Changing a minibinder against a Schlafen AlbA-2 domain-containing protein

The starting design is a 68-residue minibinder that rests its second and third helices on the target, a Schlafen AlbA-2 domain-containing protein from a candidate division WOR-3 bacterium. The target sequence may be just one domain of that protein.

Target: MREEQDIEFKKEWRNEHLKTIVSFANTEGGVMYIGIDDNGRAVTLSNIKKLLEDIPNTIRNKLQITPSVKIEEKDDREVIKITVNSSDFPVFLDGKINIRSGSTTQELKGSELTNFLLEKTGET

Starting design: QFFFSFEEFSKEFRRAVRRKRRGNPPGNEKKVAQAEHFFRNLLKLLKSFDSELLGEIFRRLLRRLSRQ

Here is the predicted structure of the unmutated complex.
């Protein structure tokens, strides 16, 4: 399994990953796995039960979206799969809009932000 | 298209949200909450950066919300 526009691997959950969650919501959706290292191998997550509470609560509180957060098994270890659907209206994080570009997350500024919002009006 | 002051945009936003909340399925409440988050942030941009283009975008997106 490898990182793509709609798939992201993280060794551990950090609140900085909210930018990637937002970028999935603002483009075509995506999946973030917590507990997978840069080589695609599962690592041991501490305190999974707390993470299953904290991750969705943080995402709802900060972004007002409801992700699917589930445990999956990989390499005889438990990993967390966060599934984010594309949002009908753009999602802000701290007054900013992030999008997916390739396998990276980018903040929209200036005319790029305005053009993105104009495209979301959806009127022909 | 009409040019609105910040207060007029805020009023139209609150009316549109109130109308949507009268719809009764639970999924509708989640979509309204998500839209509220977006429009609240867009209003902050409009207040800080009073732009005719942003105002037009706001009105078009609010119209989209009302028609869903």
């Amino acid at each position: 399994m490898r990182e793509e526009q709609d798939i992201e691997f993280k060794k551990e959950w950090r609140n900085e990953h909210l930018k990637t969650i937002v970028s999935f919501a603002n483009t075509e959706g995506g999946v973030m796995y917590i507990g997978i290292d840069d080589n695609g191998r599962a690592v041991t997550l501490s305190n999974i039960k707390k993470l299953l509470e904290d991750i969705p609560n943080t995402i709802r509180n900060k972004l007002q979206i409801t992700p699917s957060v589930k445990i999956e098994e990989k390499d005889d270890r438990e990993v967390i799969k966060i599934t984010v659907n594309s949002s009908d209206f753009p999602v802000f994080l701290d007054g900013k809009i992030n999008i997916r570009s390739g396998s990276t997350t980018q903040e929209l500024k200036g005319s790029e932000l305005t053009n993105f919002l104009l495209e979301k009006t959806g009127e022909t | 298209q009409f040019f609105f002051s910040f207060e007029e945009f805020s009023k139209e936003f609150r009316r549109a949200v109130r109308r949507k909340r009268r719809g009764n399925p639970p999924g509708n409440e989640k979509k309204v909450a998500q839209a509220e988050h977006f429009f609240r942030n867009l209003l902050k941009l409009l207040k800080s950066f009073d732009s005719e283009l942003l105002g037009e975008i706001f009105r078009r997106l609010l119209r989209r919300l009302s028609r869903q």

Binder helix 2 lies along a target loop, with F38 against the target's F89, P90 and F92 and nearby L117. Helix 3 meets a target helix, placing L53, I57 and L61 along T114, L117, L118 and T121. Near the binder's end, R63 and R64 form salt bridges with the target's E123 and D88, respectively.

Nothing is measured in a lab: structures are predicted, and each effect is judged by a computed score. Every variant is built on and compared with the template, the best design so far. Changes always name binder residues.

1. Problem: What does A35E+I57K+R63E+R64E do? Solution: Predicted binding is much weaker, and no reliable pose emerges. Two nonpolar residues that touched the target's F89, L117 and L118 become charged, while two arginines paired with its D88 and E123 become acidic. Buried charge and repulsion are both plausible causes, but neither is isolated.

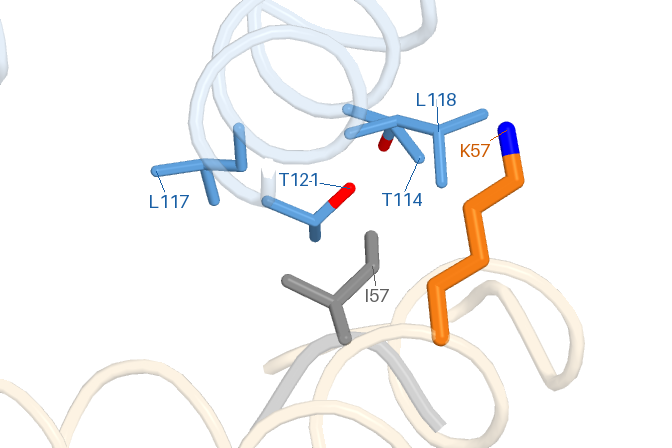
I57K, laid onto the earlier pose near target T114, L117, L118 and T121, with the old side chain gray, the new one orange and target residues blue. The close-ups each come from a single predicted structure, whose polar contacts are dashed; only those that persist from model to model count as bonds in the text.

2. Problem: How does K31I, in helix 2, fare? Solution: It ranks worse. The lysine had no steady partner, and isoleucine reaches the target's F89. Other contacts reshuffle: binder F39 leaves that ring and L61 leaves target K120, while binder F38 gains target T121. These exchanges do not clearly explain the loss.

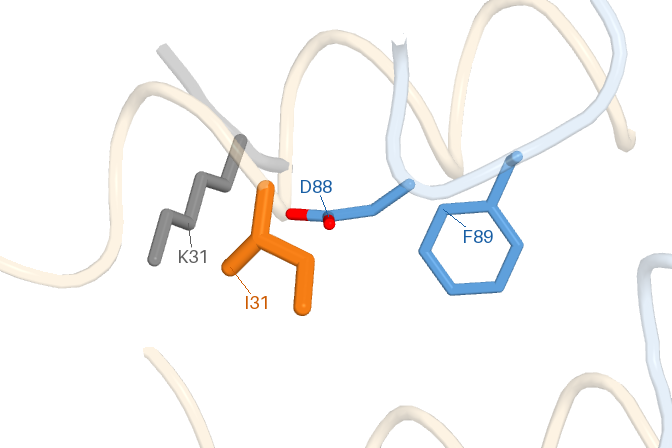
K31I beside target D88 and F89.

3. Problem: What follows from Q34Y+L53I+R60V+R64W? Solution: The predicted loss is large, and the binder's placement becomes uncertain. Tryptophan cannot reproduce R64's salt bridge to target D88, and isoleucine and valine, branched close to the backbone, suit a helix less well than the residues they replace. Tyrosine adds bulk where Q34 met target I65. Any of these could contribute.

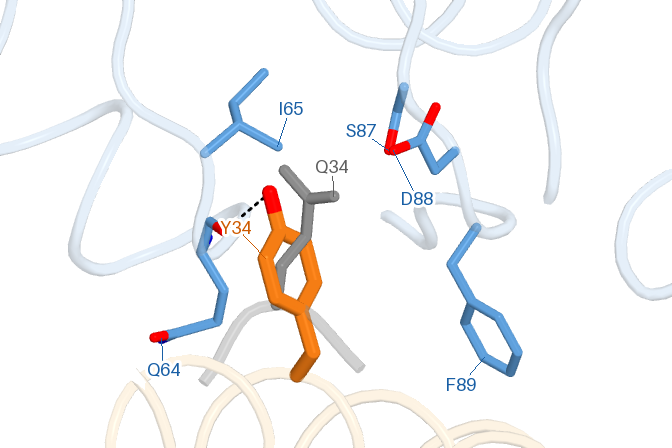
Q34Y near target Q64, I65, S87, D88 and F89.

4. Problem: How does H37F+L53V+I57S+Q68I compare with the template? Solution: It is far inferior by the score, with no dependable pose. The new side chains cannot supply the hydrogen bonds from H37 to the target's F92 backbone or from Q68 to its D88. Valine and serine also offer less nonpolar surface to the target helix. The blame cannot be divided among the four.

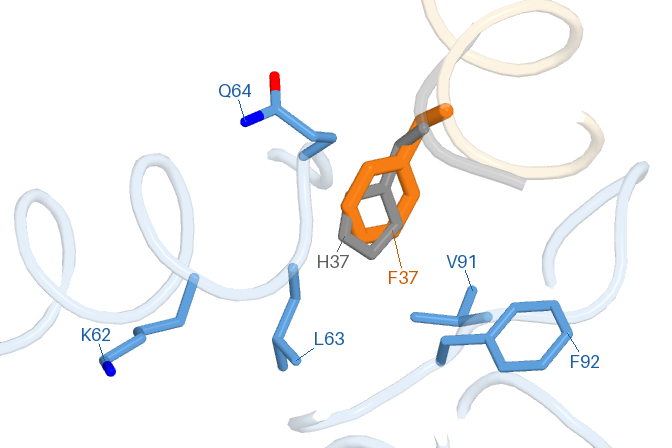
H37F among target K62, L63, Q64, V91 and F92.

5. Problem: What is the effect of F38T+L53Y+R60Q+R64Y? Solution: The predicted effect is strongly negative, and the model finds no convincing arrangement. Threonine is probably too small to fill F38's place among target F89, P90, F92 and L117. However, two arginines near the target's acidic residues also disappear and position 53 grows, so the ring's importance remains an inference.

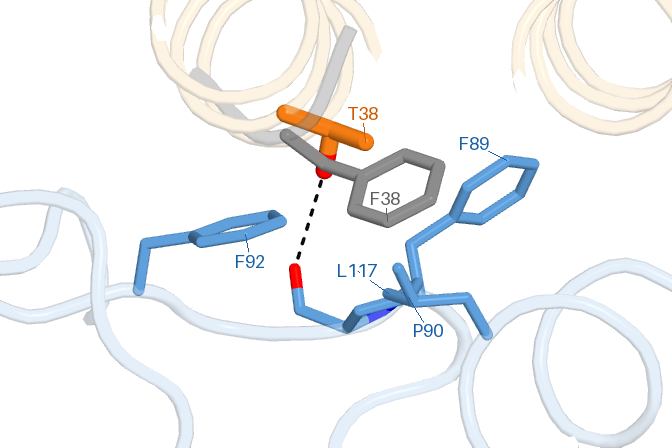
F38T with target F89, P90, F92 and L117.

6. Problem: What happens with R64K, late in helix 3? Solution: Predicted binding is weaker. Lysine keeps the hydrogen bond to the target's K120 backbone but loses arginine's contacts with D88 and F89. Binder Q68 and L61 also let go of target D88 and F89, respectively. On this template, keeping the charge apparently does not suffice to hold the target loop.

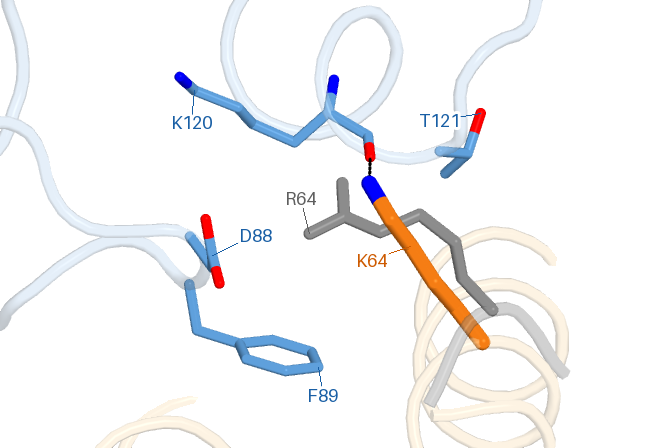
R64K near target D88, F89, K120 and T121.

7. Problem: Where does K30Q, in helix 2, rank? Solution: It ranks about level, so the template stays. Glutamine forms a hydrogen bond to target T66, where lysine had no lasting contact. A bond at the rim may bring little because water can satisfy the same groups.

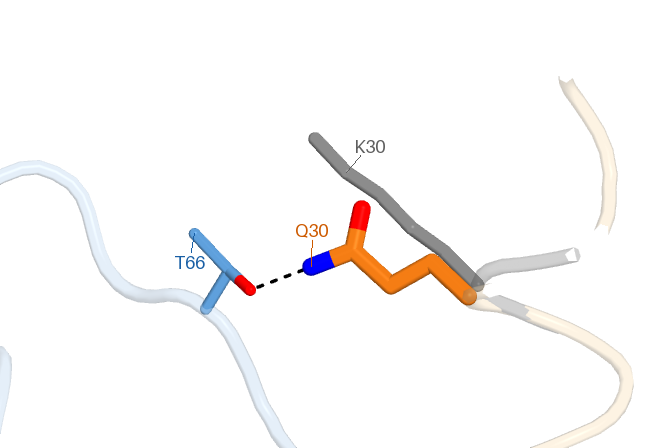
K30Q beside target T66.

8. Problem: What does L45H do to helix 2's fit? Solution: The result is a predicted loss. Leucine lay against target F92, whereas histidine touches G95 in a shifted pose. Binder H37 also loses its bond to the F92 backbone. The more polar side chain seems a poorer partner for that aromatic ring, despite new contacts elsewhere.

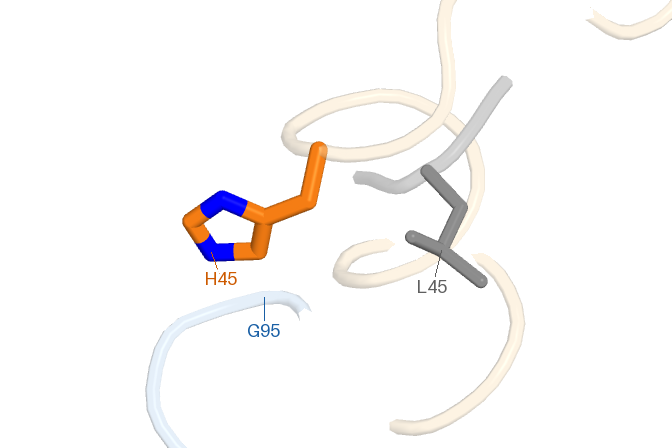
L45H near target G95, with the old binder laid onto the new pose.

9. Problem: How does P26A+K31I+F49L+R60L perform? Solution: It ranks better and becomes the template, carrying all four changes forward. L60 lies against target T121 and G122, where arginine met T121 and E123, and I31 meets target D88 and F89. L49 only grazes the target helix, and A26 has no steady contact, though removing proline may help helix 2 form. Binder Q34 and H37 gain hydrogen bonds to the target's D88 backbone and Q64, respectively. No single change earns the credit, and K31I alone ranked worse.

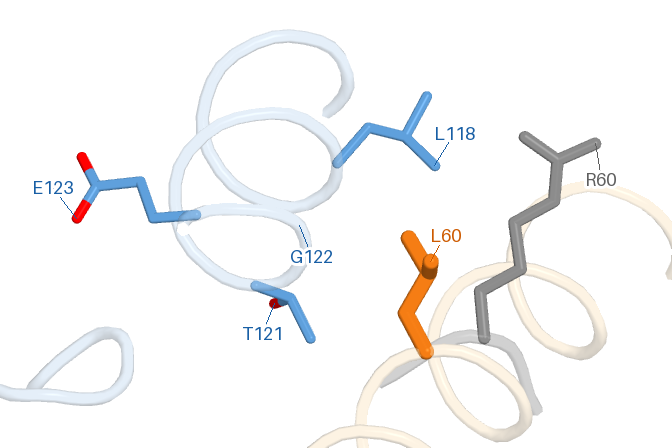
R60L with target L118, T121, G122 and E123.

10. Problem: What does R64V do on this template? Solution: Predicted binding is far weaker, with no trustworthy pose. Here R64 hydrogen-bonds to the target backbone at D88, K120, T121 and E123, tying the loop to the end of the helix. Valine is short and has no side-chain donor, which probably explains the drop.

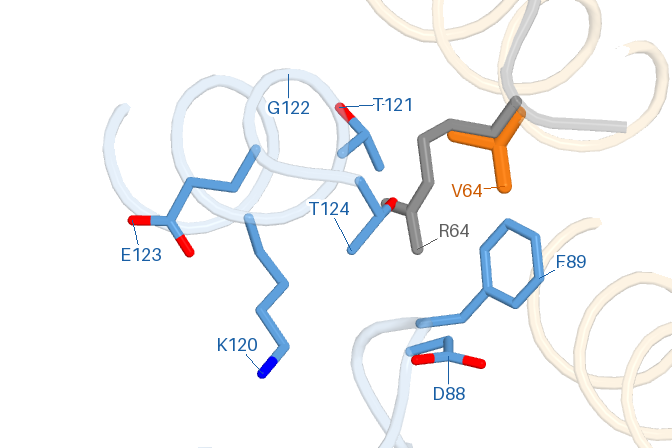
R64V near target D88, F89, K120, T121 and E123.

11. Problem: How does N41P, within helix 2, turn out? Solution: It ranks far worse. Proline touches target F92 just as asparagine did, but binder H37 loses its bond to target Q64, and I31 leaves target D88. Proline lacks the backbone hydrogen that a helix needs, so strain in the binder is a likelier cause than the local contact.

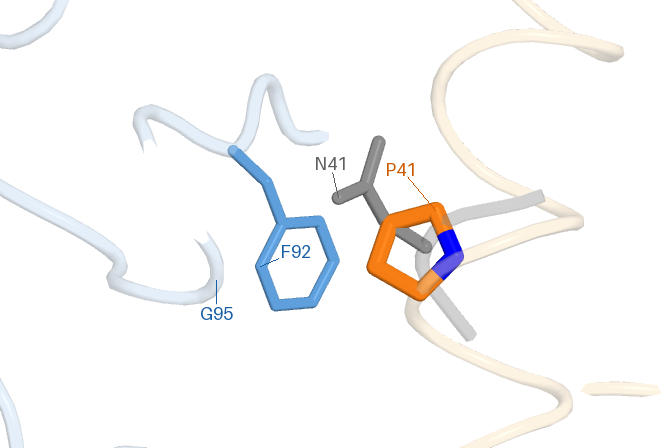
N41P beside target F92 and G95.

12. Problem: What does R64K do in the current setting? Solution: It gives a predicted gain and joins the template. Lysine makes fewer backbone bonds than arginine but holds both target D88 and K120, while lying against D88, F89, T121 and E123. Binder Q34 adds a hydrogen bond to target S87. In variant 6, the same change lost hold of the loop, so the four intervening changes apparently let lysine span the site.

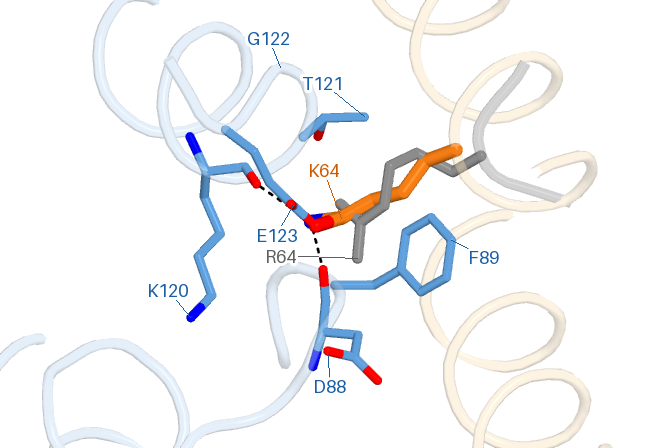
R64K among target D88, F89, K120, T121 and E123.

13. Problem: What comes of I31L+L53N+K64G+R67L? Solution: The predicted effect is sharply negative, leaving the pose unresolved. Glycine removes the side chain linking target D88 and K120, and asparagine puts a polar group where L53 met target T114 and L118. I31's contact with target F89 and R67's faint one with E123 are also at stake. Variant 10 makes K64G a suspect, though it is not isolated here.

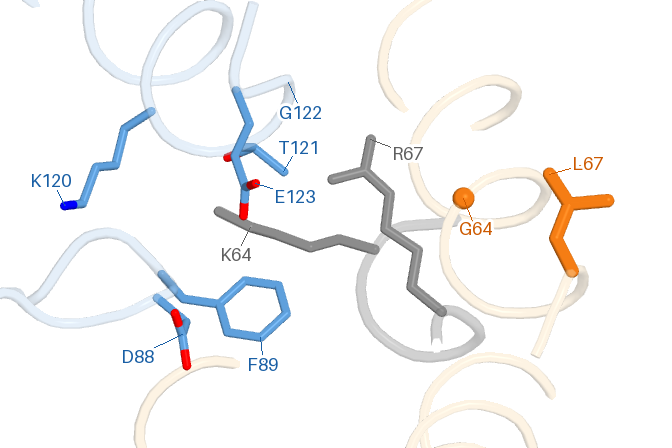
K64G+R67L, laid onto the earlier pose near target D88, F89, K120, T121 and E123.

14. Problem: What is the outcome of L60I, in helix 3? Solution: It is far inferior by the score. Leucine covers target L118, T121 and G122, but isoleucine reaches only T121. The two are the same size, so the earlier branch in isoleucine probably fits this surface or the helix less well. Binder H37 also loses a bond to the target's L63 backbone.

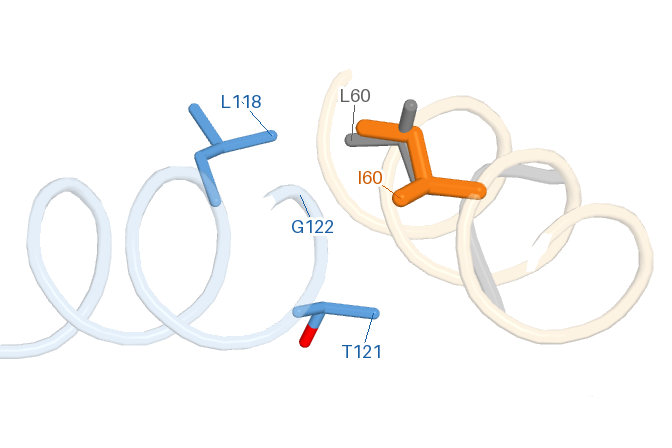
L60I against target L118, T121 and G122.

15. Problem: How does L53K, early in helix 3, compare? Solution: Predicted binding is about the same, and the change is not kept. Lysine retains target T114 but gives up L118. Its long carbon chain may stand in for leucine while its charge stays in water. This tolerance suggests that the earlier combined losses need not stem from position 53.

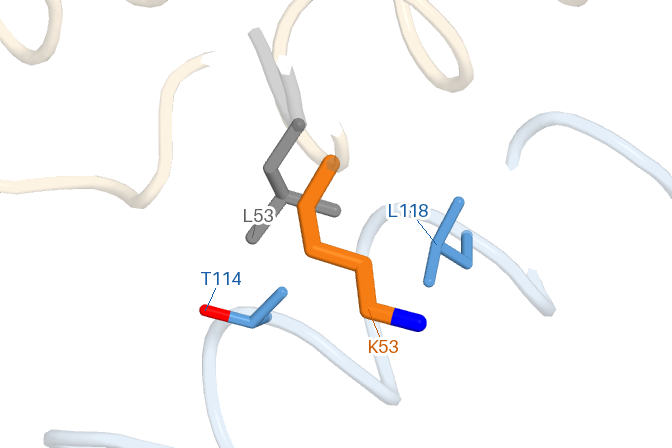
L53K beside target T114 and L118.

16. Problem: What does D50P, in the loop before helix 3, do? Solution: The predicted effect is neutral, and the template stands. Neither residue steadily touches the target, and a loop usually accepts proline more readily than a helix does. Binder H37's bond to the target's L63 backbone disappears here, as it does with L53K, so that bond appears dispensable.

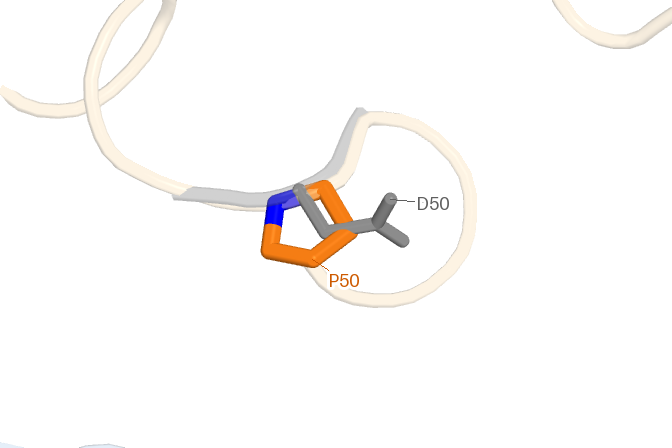
D50P, with no target residue close enough to be drawn.

17. Problem: How does A33N+Q34H+A35W+E56F rank? Solution: It ranks much worse. The pose shifts, and H34 merely brushes target Q64, giving up glutamine's bonds to S87 and the D88 backbone. W35 and F56 lose their predecessors' contacts with target F89 and L118, while position 33 stays marginal. The larger rings may not fit the original arrangement, but their separate effects are unknown.

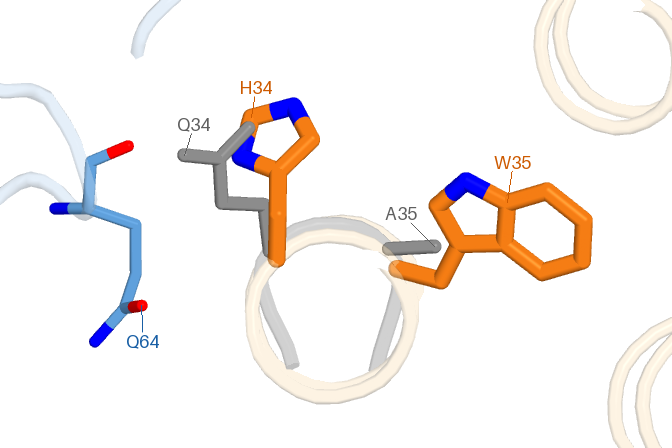
Q34H+A35W near target Q64, with the old binder laid onto the new pose.

The best design overall is variant 12, which carries P26A+K31I+F49L+R60L+R64K. It ranks far better than the start, and its interface is predicted with confidence.

Final design: QFFFSFEEFSKEFRRAVRRKRRGNPAGNEKIVAQAEHFFRNLLKLLKSLDSELLGEIFRLLLRKLSRQ

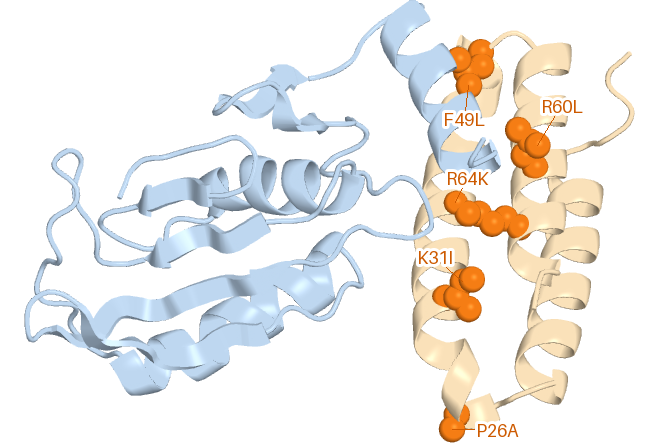
The whole final complex, with the target pale blue, the binder pale orange and side chains that differ from the start as orange spheres.

The predictions favor nonpolar cover for the target's F89 and F92 and its helix from T114 to T121. Binder F38 sits centrally, with I31, a small A35 and L61 around target F89, L45 on F92, and I57 on L117 and L118. Leucine is favored over isoleucine at binder position 60, while position 53 accepts leucine or lysine.

Polar contacts frame this core, with binder Q34 bonding to target S87 and D88, and H37 to Q64 and the F92 backbone. Binder position 64 appears to need a long, positively charged donor that reaches both target D88 and K120, lysine in the final setting and arginine in the original. The predictions argue against valine there, proline at 41 and histidine at 45. Less directly, they also disfavor acids facing target D88 and E123, and extra bulk at binder positions 34 and 35.